# Designing a minibinder against a Cyanovirin-N domain-containing protein

The target is a Cyanovirin-N domain-containing protein from Aspergillus.

Target sequence: MFSSTLFLSLIAATGTLAAPAADNIFQKRELSCQDNGGGYQPVSAAQSCVDYLNNKSGDDCAIKGENGIFCQNGDLVIAGSNISGKDSTSSSCGDVAAAAQAVIDSCTNSQQQVAGYNEARGNGDLIVSINHK

Starting binder: QPLSKKERRRIRRYIREMKEIAKNPKSEEQREDAELMIELLKLILKKEPVPEEIGKEVRRVVFEMKWAAKNGKNESDAKEDVKKAEEIVELLN

Here is the predicted structure of the unmutated complex.
């Protein structure tokens, strides 16, 4: 039996025909912060990974298959999840870094830890996450 | 690629489960959700194309379920829900 908690999310997604293109509505829906659960990792480790990805901002950051890791620093991973339904999806590493930076900027808690996920900038087929390994 | 007998039987079981929810829903919203899932499963069973946006949103929901199972509170149903969701995503491909 499907969980009723997530079932409504599926229907909300399929019922997009009525919503007008409000300012940033798709971008706001794409970014989610962890809420007091697990997955939190030091923001300093997350920022090091973002800086690494920015240093190769013109390179391709591709996910072949469903999931992959863009950067790991200790127990922190910046990962990618391919929701396109195709064999692969790709973004520039700069666009991946931008998505991860937004998670850091929006989702860092008072203990300087962060967890969350966001769509890659300009590519809604790629979910970029900051998580534990 | 044609569906196997096992895959067809699994899809029909999910349809029956959704019909039971729609018959005695906890809310009008839950009834609508169940009926939409029935329509999706029927498209898969008939090998008709699923609209790309629906397939993508199903995969997004599966990602969110996996996140909750890994990083959320331990609910007894979370792992089983992820397994069912992964099976549905596999059938979309």
């Amino acid at each position: 039996m499907f969980s009723s908690t997530l079932f409504l999310s599926l229907i909300a997604a399929t019922g997009t025909l009525a919503a007008p293109a409000a300012d940033n509505i798709f971008q706001k829906r794409e970014l989610s912060c962890q809420d007091n659960g697990g997955g939190y990792q030091p923001v300093s480790a997350a920022q090091s990974c973002v800086d690494y990805l920015n240093n190769k901002s013109g390179d391709d950051c591709a996910i072949k298959g469903e999931n992959g890791i863009f950067c790991q620093n200790g127990d922190l991973v910046i990962a990618g999840s391919n929701i396109s339904g195709k064999d692969s999806t790709s973004s520039s590493c700069g666009d991946v870094a931008a998505a991860a930076q937004a998670v850091i900027d929006s989702c860092t808690n008072s203990q300087q830890q962060v967890a969350g996920y966001n769509e890659a900038r300009g590519n809604g087929d790629l979910i970029v996450s900051i998580n534990h390994k | 690629q044609p569906l196997s007998k096992k895959e067809r039987r699994r899809i029909r079981r999910y349809i029956r489960e959704m019909k039971e929810i729609a018959k005695n829903p906890k809310s009008e919203e839950q009834r609508e959700d169940a009926e939409l899932m029935i329509e999706l499963l029927k498209l898969i069973l008939k090998k008709e194309p699923v609209p790309e946006e629906i397939g993508k949103e199903v995969r997004r929901v599966v990602f969110e379920m996996k996140w909750a199972a890994k990083n959320g509170k331990n609910e007894s149903d979370a792992k089983e829900d992820v397994k069912k969701a992964e099976e549905i995503v596999e059938l979309l491909n």

Every structure and binding outcome here comes from computation, not experiment.

## 1. Glu57→Ser, Asn93→Ile

These changes leave predicted binding about the same. The binder shifts, but neither position holds the target firmly: Ser57, in helix 3, only grazes target Phe2, and terminal Ile93 loses a faint touch on target Gly85. The starting design remains the parent.

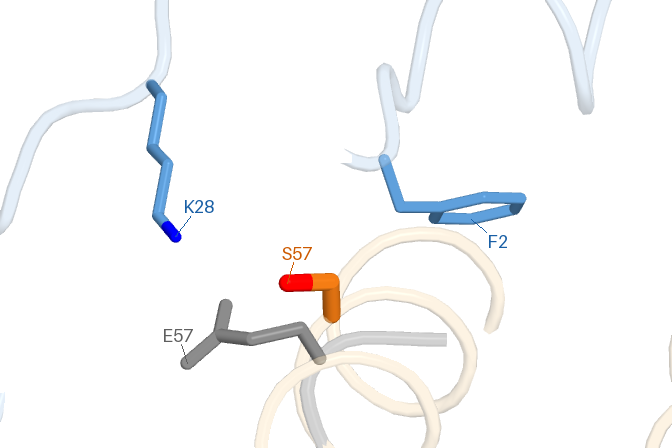
Glu57→Ser near target Phe2 and Lys28, with the old binder laid onto the new pose; old side chains are gray, new ones orange and target residues blue. Throughout, dashed lines are the polar contacts of just the one model drawn; the text follows the consensus of the predictions, so the two can differ.

## 2. Pro49→Lys, Glu64→Tyr, Glu87→Lys

Predicted affinity rises sharply. In helix 3, Glu64 packed against target Tyr117; tyrosine does too, while also lying against target Arg29 and hydrogen-bonding to its backbone. Neither new lysine makes steady contact, so the aromatic ring is the likeliest contributor, though it is not tested alone and the pose shifts. This candidate becomes the parent.

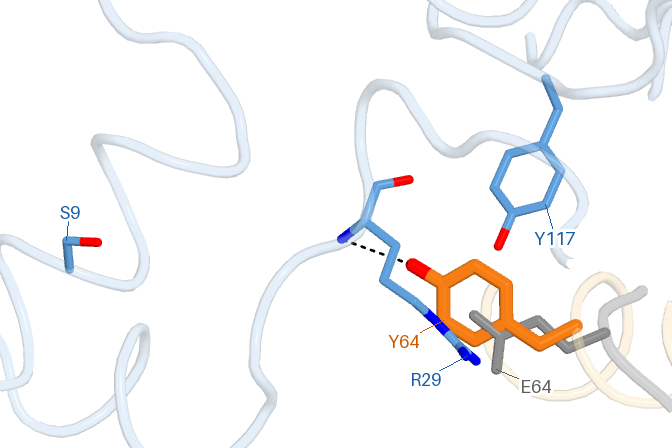
Glu64→Tyr with target Ser9, Arg29 and Tyr117.

## 3. Leu36→Glu, Val82→Met

The modelled interface improves. Neither Glu36 in helix 2 nor Met82 in helix 4 steadily touches the target, so any effect is probably indirect. As the pose shifts, helix 1 gains contacts: Lys6 forms a salt bridge with target Asp87, and Arg10 hydrogen-bonds to target Gly85. Both changes carry forward into the new parent.

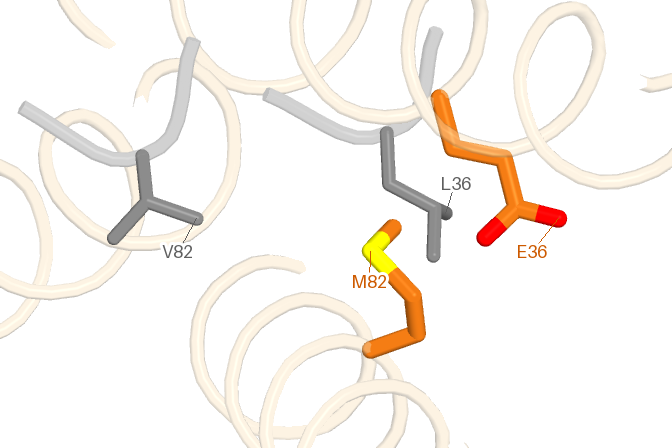
Leu36→Glu and Val82→Met, with the old binder laid onto the new pose and no target residue close enough to draw.

## 4. Lys66→Glu, Lys73→Met

Predicted binding is much weaker. The lysines, in helix 3 and the following loop, only brushed the target, and their replacements make no steady contact. Those small losses hardly explain the result, but the binder's Lys6 and Arg10 also lose their new contacts. The parent stays.

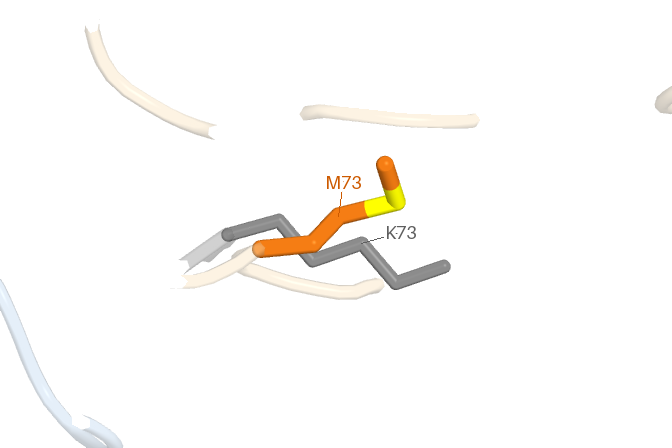
Lys73→Met, with no target residue close enough to draw.

## 5. Arg10→Lys, Lys56→Glu

Predicted affinity falls. Lys10 keeps its predecessor's charge but not the hydrogen bond to target Gly85. In helix 3, Lys56 packed against target Ile83 and formed a salt bridge with Asp125; glutamate instead puts a negative charge beside that aspartate, probably repelling it. Both changes are dropped.

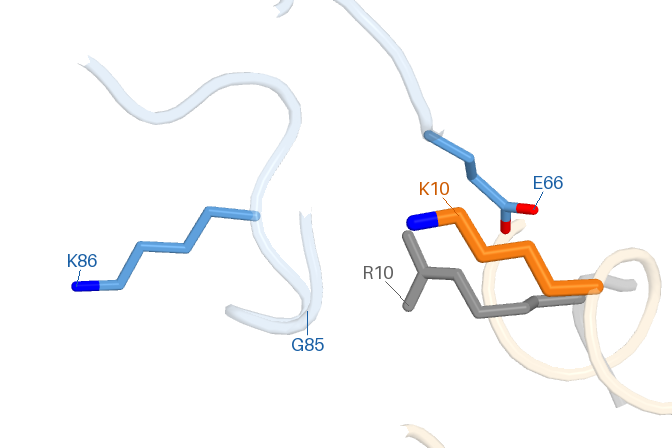
Arg10→Lys with target Glu66, Gly85 and Lys86.

## 6. Arg59→Tyr, Tyr64→Arg

The modelled interface deteriorates. Tyr59, in helix 3, still packs against target Ile83 and Gly85 but lacks arginine's hydrogen bonds to the backbone of Ile83 and Ser84. Arg64 keeps target Tyr117 and loses Arg29. Either loss could matter, and the parent is retained.

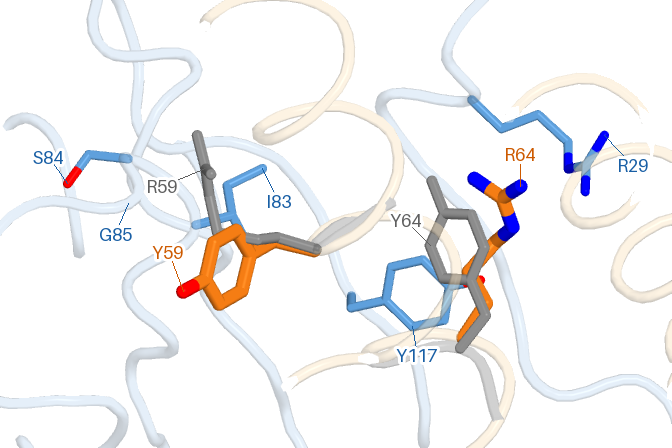
Arg59→Tyr and Tyr64→Arg with target Arg29, Ile83, Ser84, Gly85 and Tyr117.

## 7. Tyr64→Arg, Glu80→Thr

This pair makes predicted binding weaker. Arg64 again loses target Arg29, while Thr80 gives up a salt bridge to it. Asp81, its neighbor in helix 4, loses its bridge too. Adding positive charge and removing negative charge plausibly makes this surface less welcoming to the target's arginine. Neither change is kept.

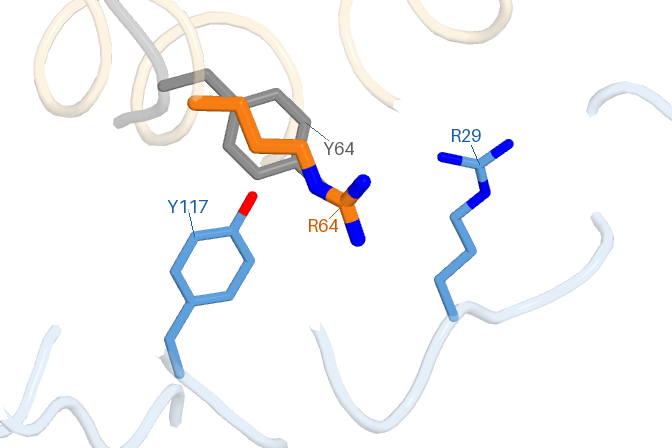
Tyr64→Arg with target Arg29 and Tyr117.

## 8. Lys56→Arg, Tyr64→Met

Predicted affinity holds roughly steady. Arg56 preserves the packing against target Ile83 and the salt bridge to Asp125. Met64 loses target Arg29 and only skims Tyr117, while the binder's Lys73 gains a possibly compensating bridge to target Asp35. Tyr64 thus appears replaceable in some settings, but the parent stays.

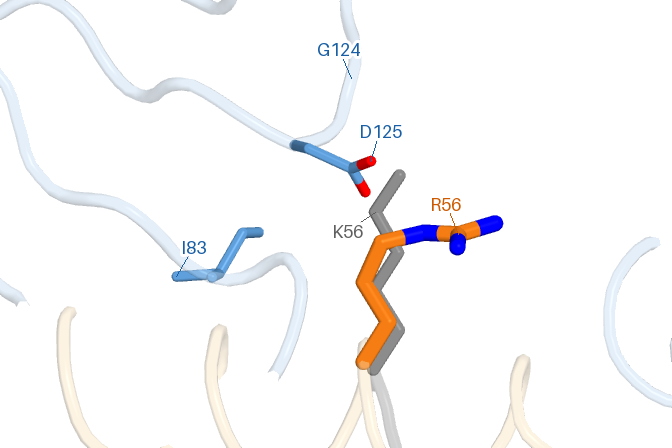
Lys56→Arg with target Ile83, Gly124 and Asp125, the old binder laid onto the new pose.

## 9. Phe63→Val, Asn74→Gly, Leu91→Phe

Predicted affinity drops steeply. Phe63, in helix 3, covered target Ser81, Tyr117 and Ile127; the smaller valine reaches only Ser81. In the loop, Gly74 loses asparagine's hydrogen bond to target Cys33, and in helix 4, Phe91 loses leucine's packing against target Phe26. The pose shifts, the damage cannot be apportioned, and the candidate is discarded.

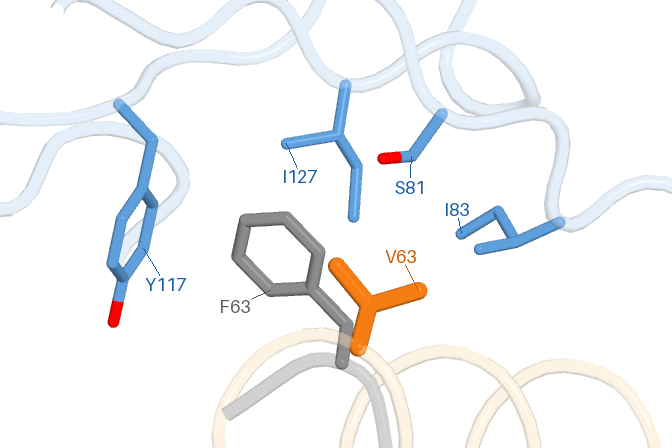
Phe63→Val with target Ser81, Ile83, Tyr117 and Ile127.

## 10. Phe63→Asp, Glu75→Asp, Lys87→Arg

Predicted binding is far weaker, and no reliable pose emerges, so the new contacts are unknown. The helix 4 changes are conservative and affect residues that scarcely met the target. Suspicion therefore falls on Asp63, a short, charged side chain replacing a ring on a largely hydrophobic patch. The parent stands.

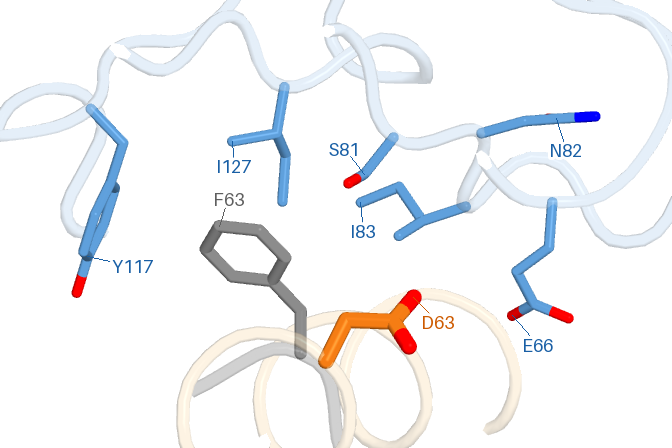
Phe63→Asp laid onto the parent's pose, with target Glu66, Ser81, Asn82, Ile83, Tyr117 and Ile127.

## 11. Lys56→Met, Tyr64→Ile, Lys70→Trp

The modelled interface deteriorates markedly. Trp70, late in helix 3, adds to lysine's contacts with target His132 and reaches Lys133. However, uncharged Met56 loses target Asp125, Ile64 loses Arg29, and the binder's Lys6 and Arg10 let go as the pose shifts. These losses seem to outweigh any local gain, and nothing carries forward.

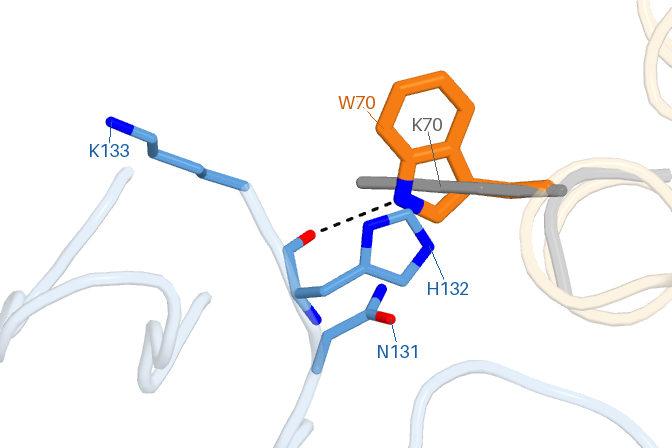
Lys70→Trp with target Asn131, His132 and Lys133.

## 12. Arg59→Glu, Tyr64→Gln

Here predicted affinity falls a long way. Glu59 still packs against target Ile83 but cannot donate hydrogen bonds to backbone carbonyls as arginine can. Gln64 loses target Arg29 and hardly reaches Tyr117. Since methionine was tolerated with similarly sparse contact, position 59 is the stronger suspect. The parent is unchanged.

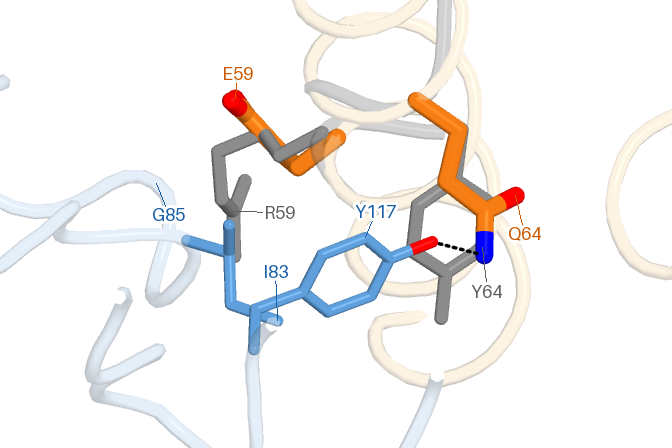
Arg59→Glu and Tyr64→Gln with target Ile83, Gly85 and Tyr117, the old binder laid onto the new pose.

## 13. Arg60→Leu, Lys70→Tyr

The candidate's predicted binding is much weaker. Leu60, in helix 3, packs against target Lys28 and Ile83 but cannot replace arginine's salt bridge to Glu119. Tyr70 loses the hydrogen bond to target His132 and only grazes it. Both changes remove a positive charge and a polar contact, a plausible cost, and both are dropped.

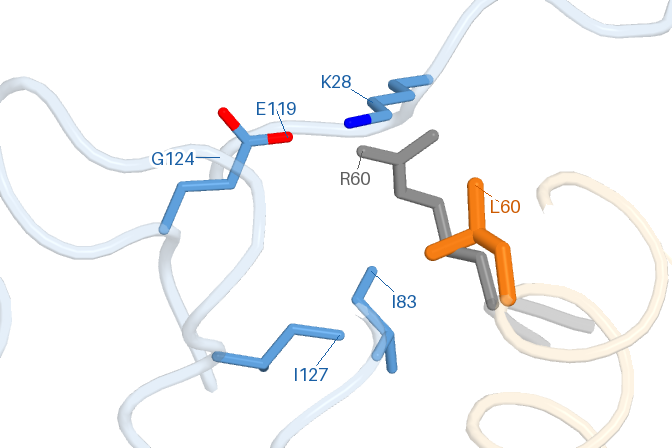
Arg60→Leu with target Lys28, Ile83, Glu119, Gly124 and Ile127.

## 14. Arg59→Val, Arg60→Lys, Phe63→Tyr

Predicted affinity falls sharply. Lys60 and Tyr63 reproduce their predecessors' contacts, whereas Val59 retains only packing against target Ile83. The pose shifts, and the binder's Lys6 and Arg10 disengage. The missing backbone hydrogen bonds at 59 are a likely cause, though the milder changes may contribute. The parent stays.

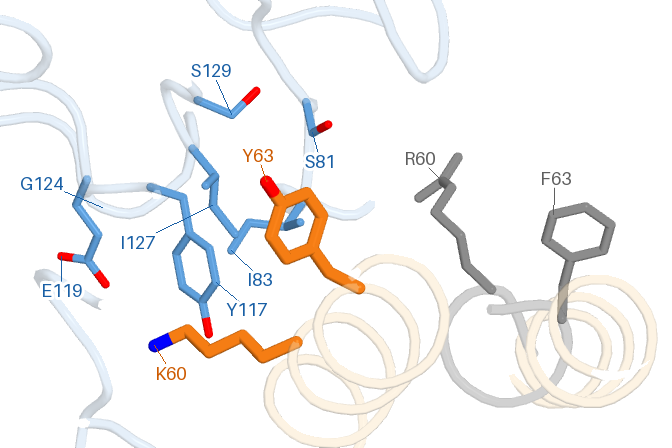
Phe63→Tyr and Arg60→Lys with target Ser81, Ile83, Tyr117, Glu119 and Ile127, the old binder laid onto the new pose.

## 15. Phe63→Arg, Asp77→Lys, Ile88→Glu

The modelled interface deteriorates severely, and the binder adopts a different pose. Arg63 leaves the target's Tyr117 patch for Ile83, Ser84 and Asp125. In helix 4, Lys77 forfeits aspartate's bonds to target Arg29 and Ser32, and Glu88 trades target Phe26 for Ile25. The new contacts apparently cannot replace the old, and the candidate is discarded.

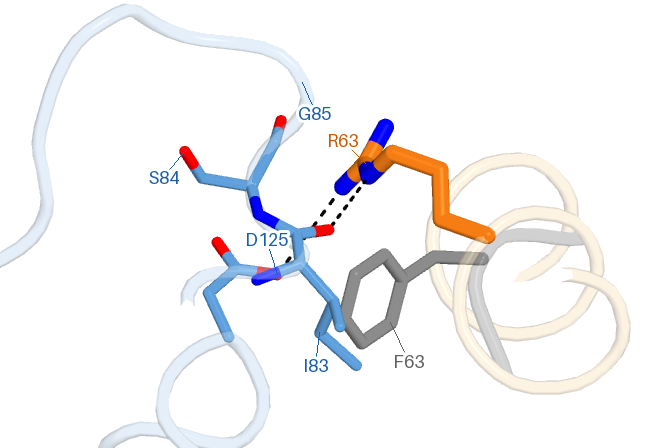
Phe63→Arg with target Ile83, Ser84, Gly85 and Asp125, the old binder laid onto the new pose.

## 16. Lys70→Ser, Asn74→Leu, Lys87→Leu

Predicted binding becomes far weaker, again in a different pose. Short Ser70 meets target Asn36 instead of His132, Leu74 loses target Cys33 and Asp35, and Leu87 makes no steady contact. Losing hydrogen bonds at both 70 and 74 may unmoor this end of the binder. The parent is kept.

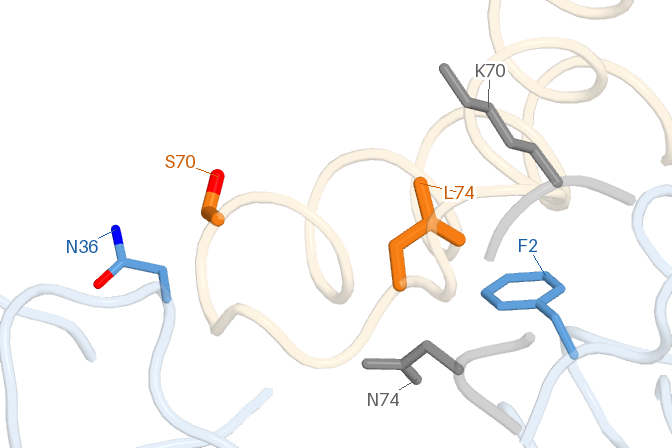
Lys70→Ser and Asn74→Leu with target Phe2 and Asn36, the old binder laid onto the new pose.

## 17. Asn74→Asp, Ile88→Gln

The modelled interface is about as good as the parent's. Asp74 loses the bond to target Cys33 and sits near the like-charged Asp35, while Gln88 leaves target Phe26. New contacts from the binder's Trp67 and Lys73 may compensate. Neither original residue seems indispensable, but the parent stays.

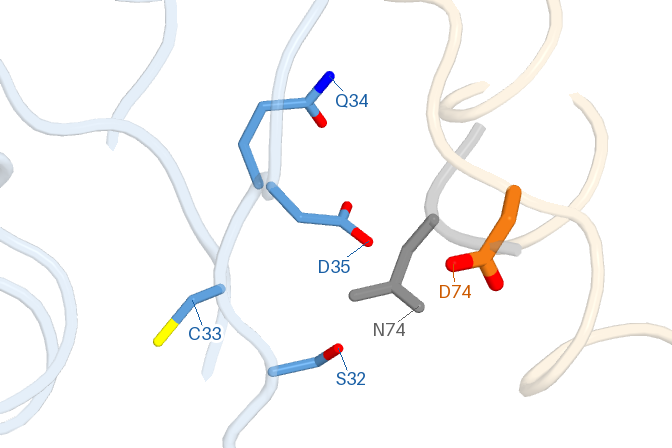
Asn74→Asp with target Ser32, Cys33, Gln34 and Asp35.

## 18. Arg59→Gln, Lys87→Glu

Predicted affinity falls. Gln59 hydrogen-bonds to target Gly85 in place of Ile83 and Ser84, and the binder's Lys56 loses target Ile83 and Gly124. Glu87 packs against target Ile25, which lysine only brushed. Glutamine seems an incomplete substitute for arginine, and both changes are dropped.

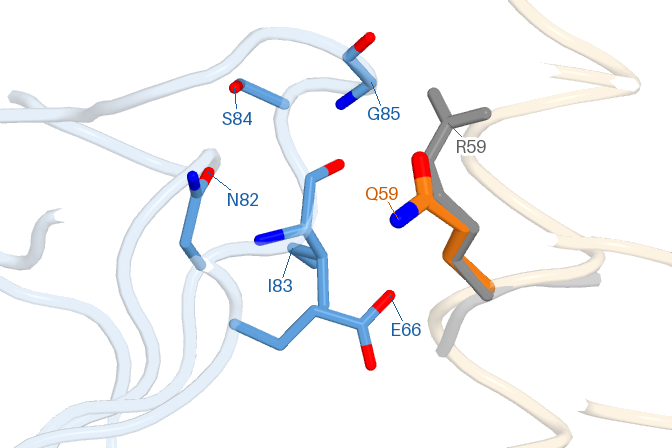
Arg59→Gln with target Glu66, Asn82, Ile83, Ser84 and Gly85.

## The best design

Candidate 3 is best overall, with a confidently modelled interface and much stronger predicted binding than the start. It carries Leu36→Glu, Pro49→Lys, Glu64→Tyr, Val82→Met and Glu87→Lys.

Final binder: QPLSKKERRRIRRYIREMKEIAKNPKSEEQREDAEEMIELLKLILKKEKVPEEIGKEVRRVVFYMKWAAKNGKNESDAKEDMKKAEKIVELLN

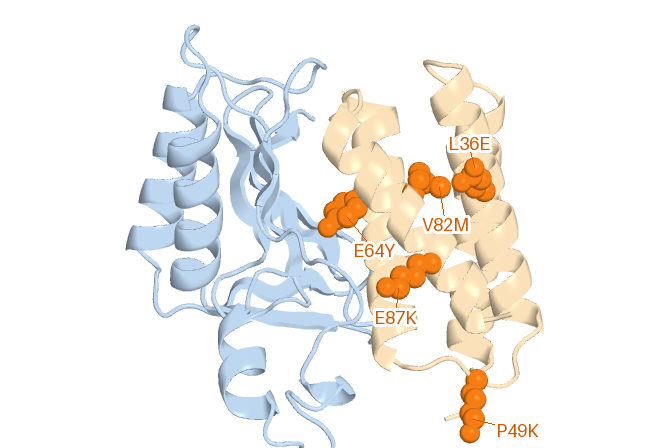
The final complex, with the target pale blue, the binder pale orange and side chains that differ from the start as orange spheres.

## What the predictions favor

Changes always came in groups, so these preferences are inferences. Helix 3 carries the core of the interface. The predictions favor aromatic residues around target Tyr117: phenylalanine at 63, the never-varied Trp67, and tyrosine at 64, although methionine is tolerated there alongside Arg56. Beside them, they favor long, positive side chains: lysine or arginine at 56 for target Asp125, arginine at 59 for the Ile83–Ser84 backbone, arginine at 60 for Glu119, and lysine at 70 for His132.

At the edges, the favored design sets Lys6 and Arg10 against target Asp87 and Gly85, while Asn71 hydrogen-bonds to target Asn131 and His132. In helix 4, acidic Asp77, Glu80 and Asp81 surround target Arg29, and nonpolar Ile88 and Leu91 cover target Phe26.

The predictions disfavor small or charged residues at 63, loss of positive charge at 56 or 60, every tested replacement of Arg59 or Lys70, and a more positive surface facing target Arg29.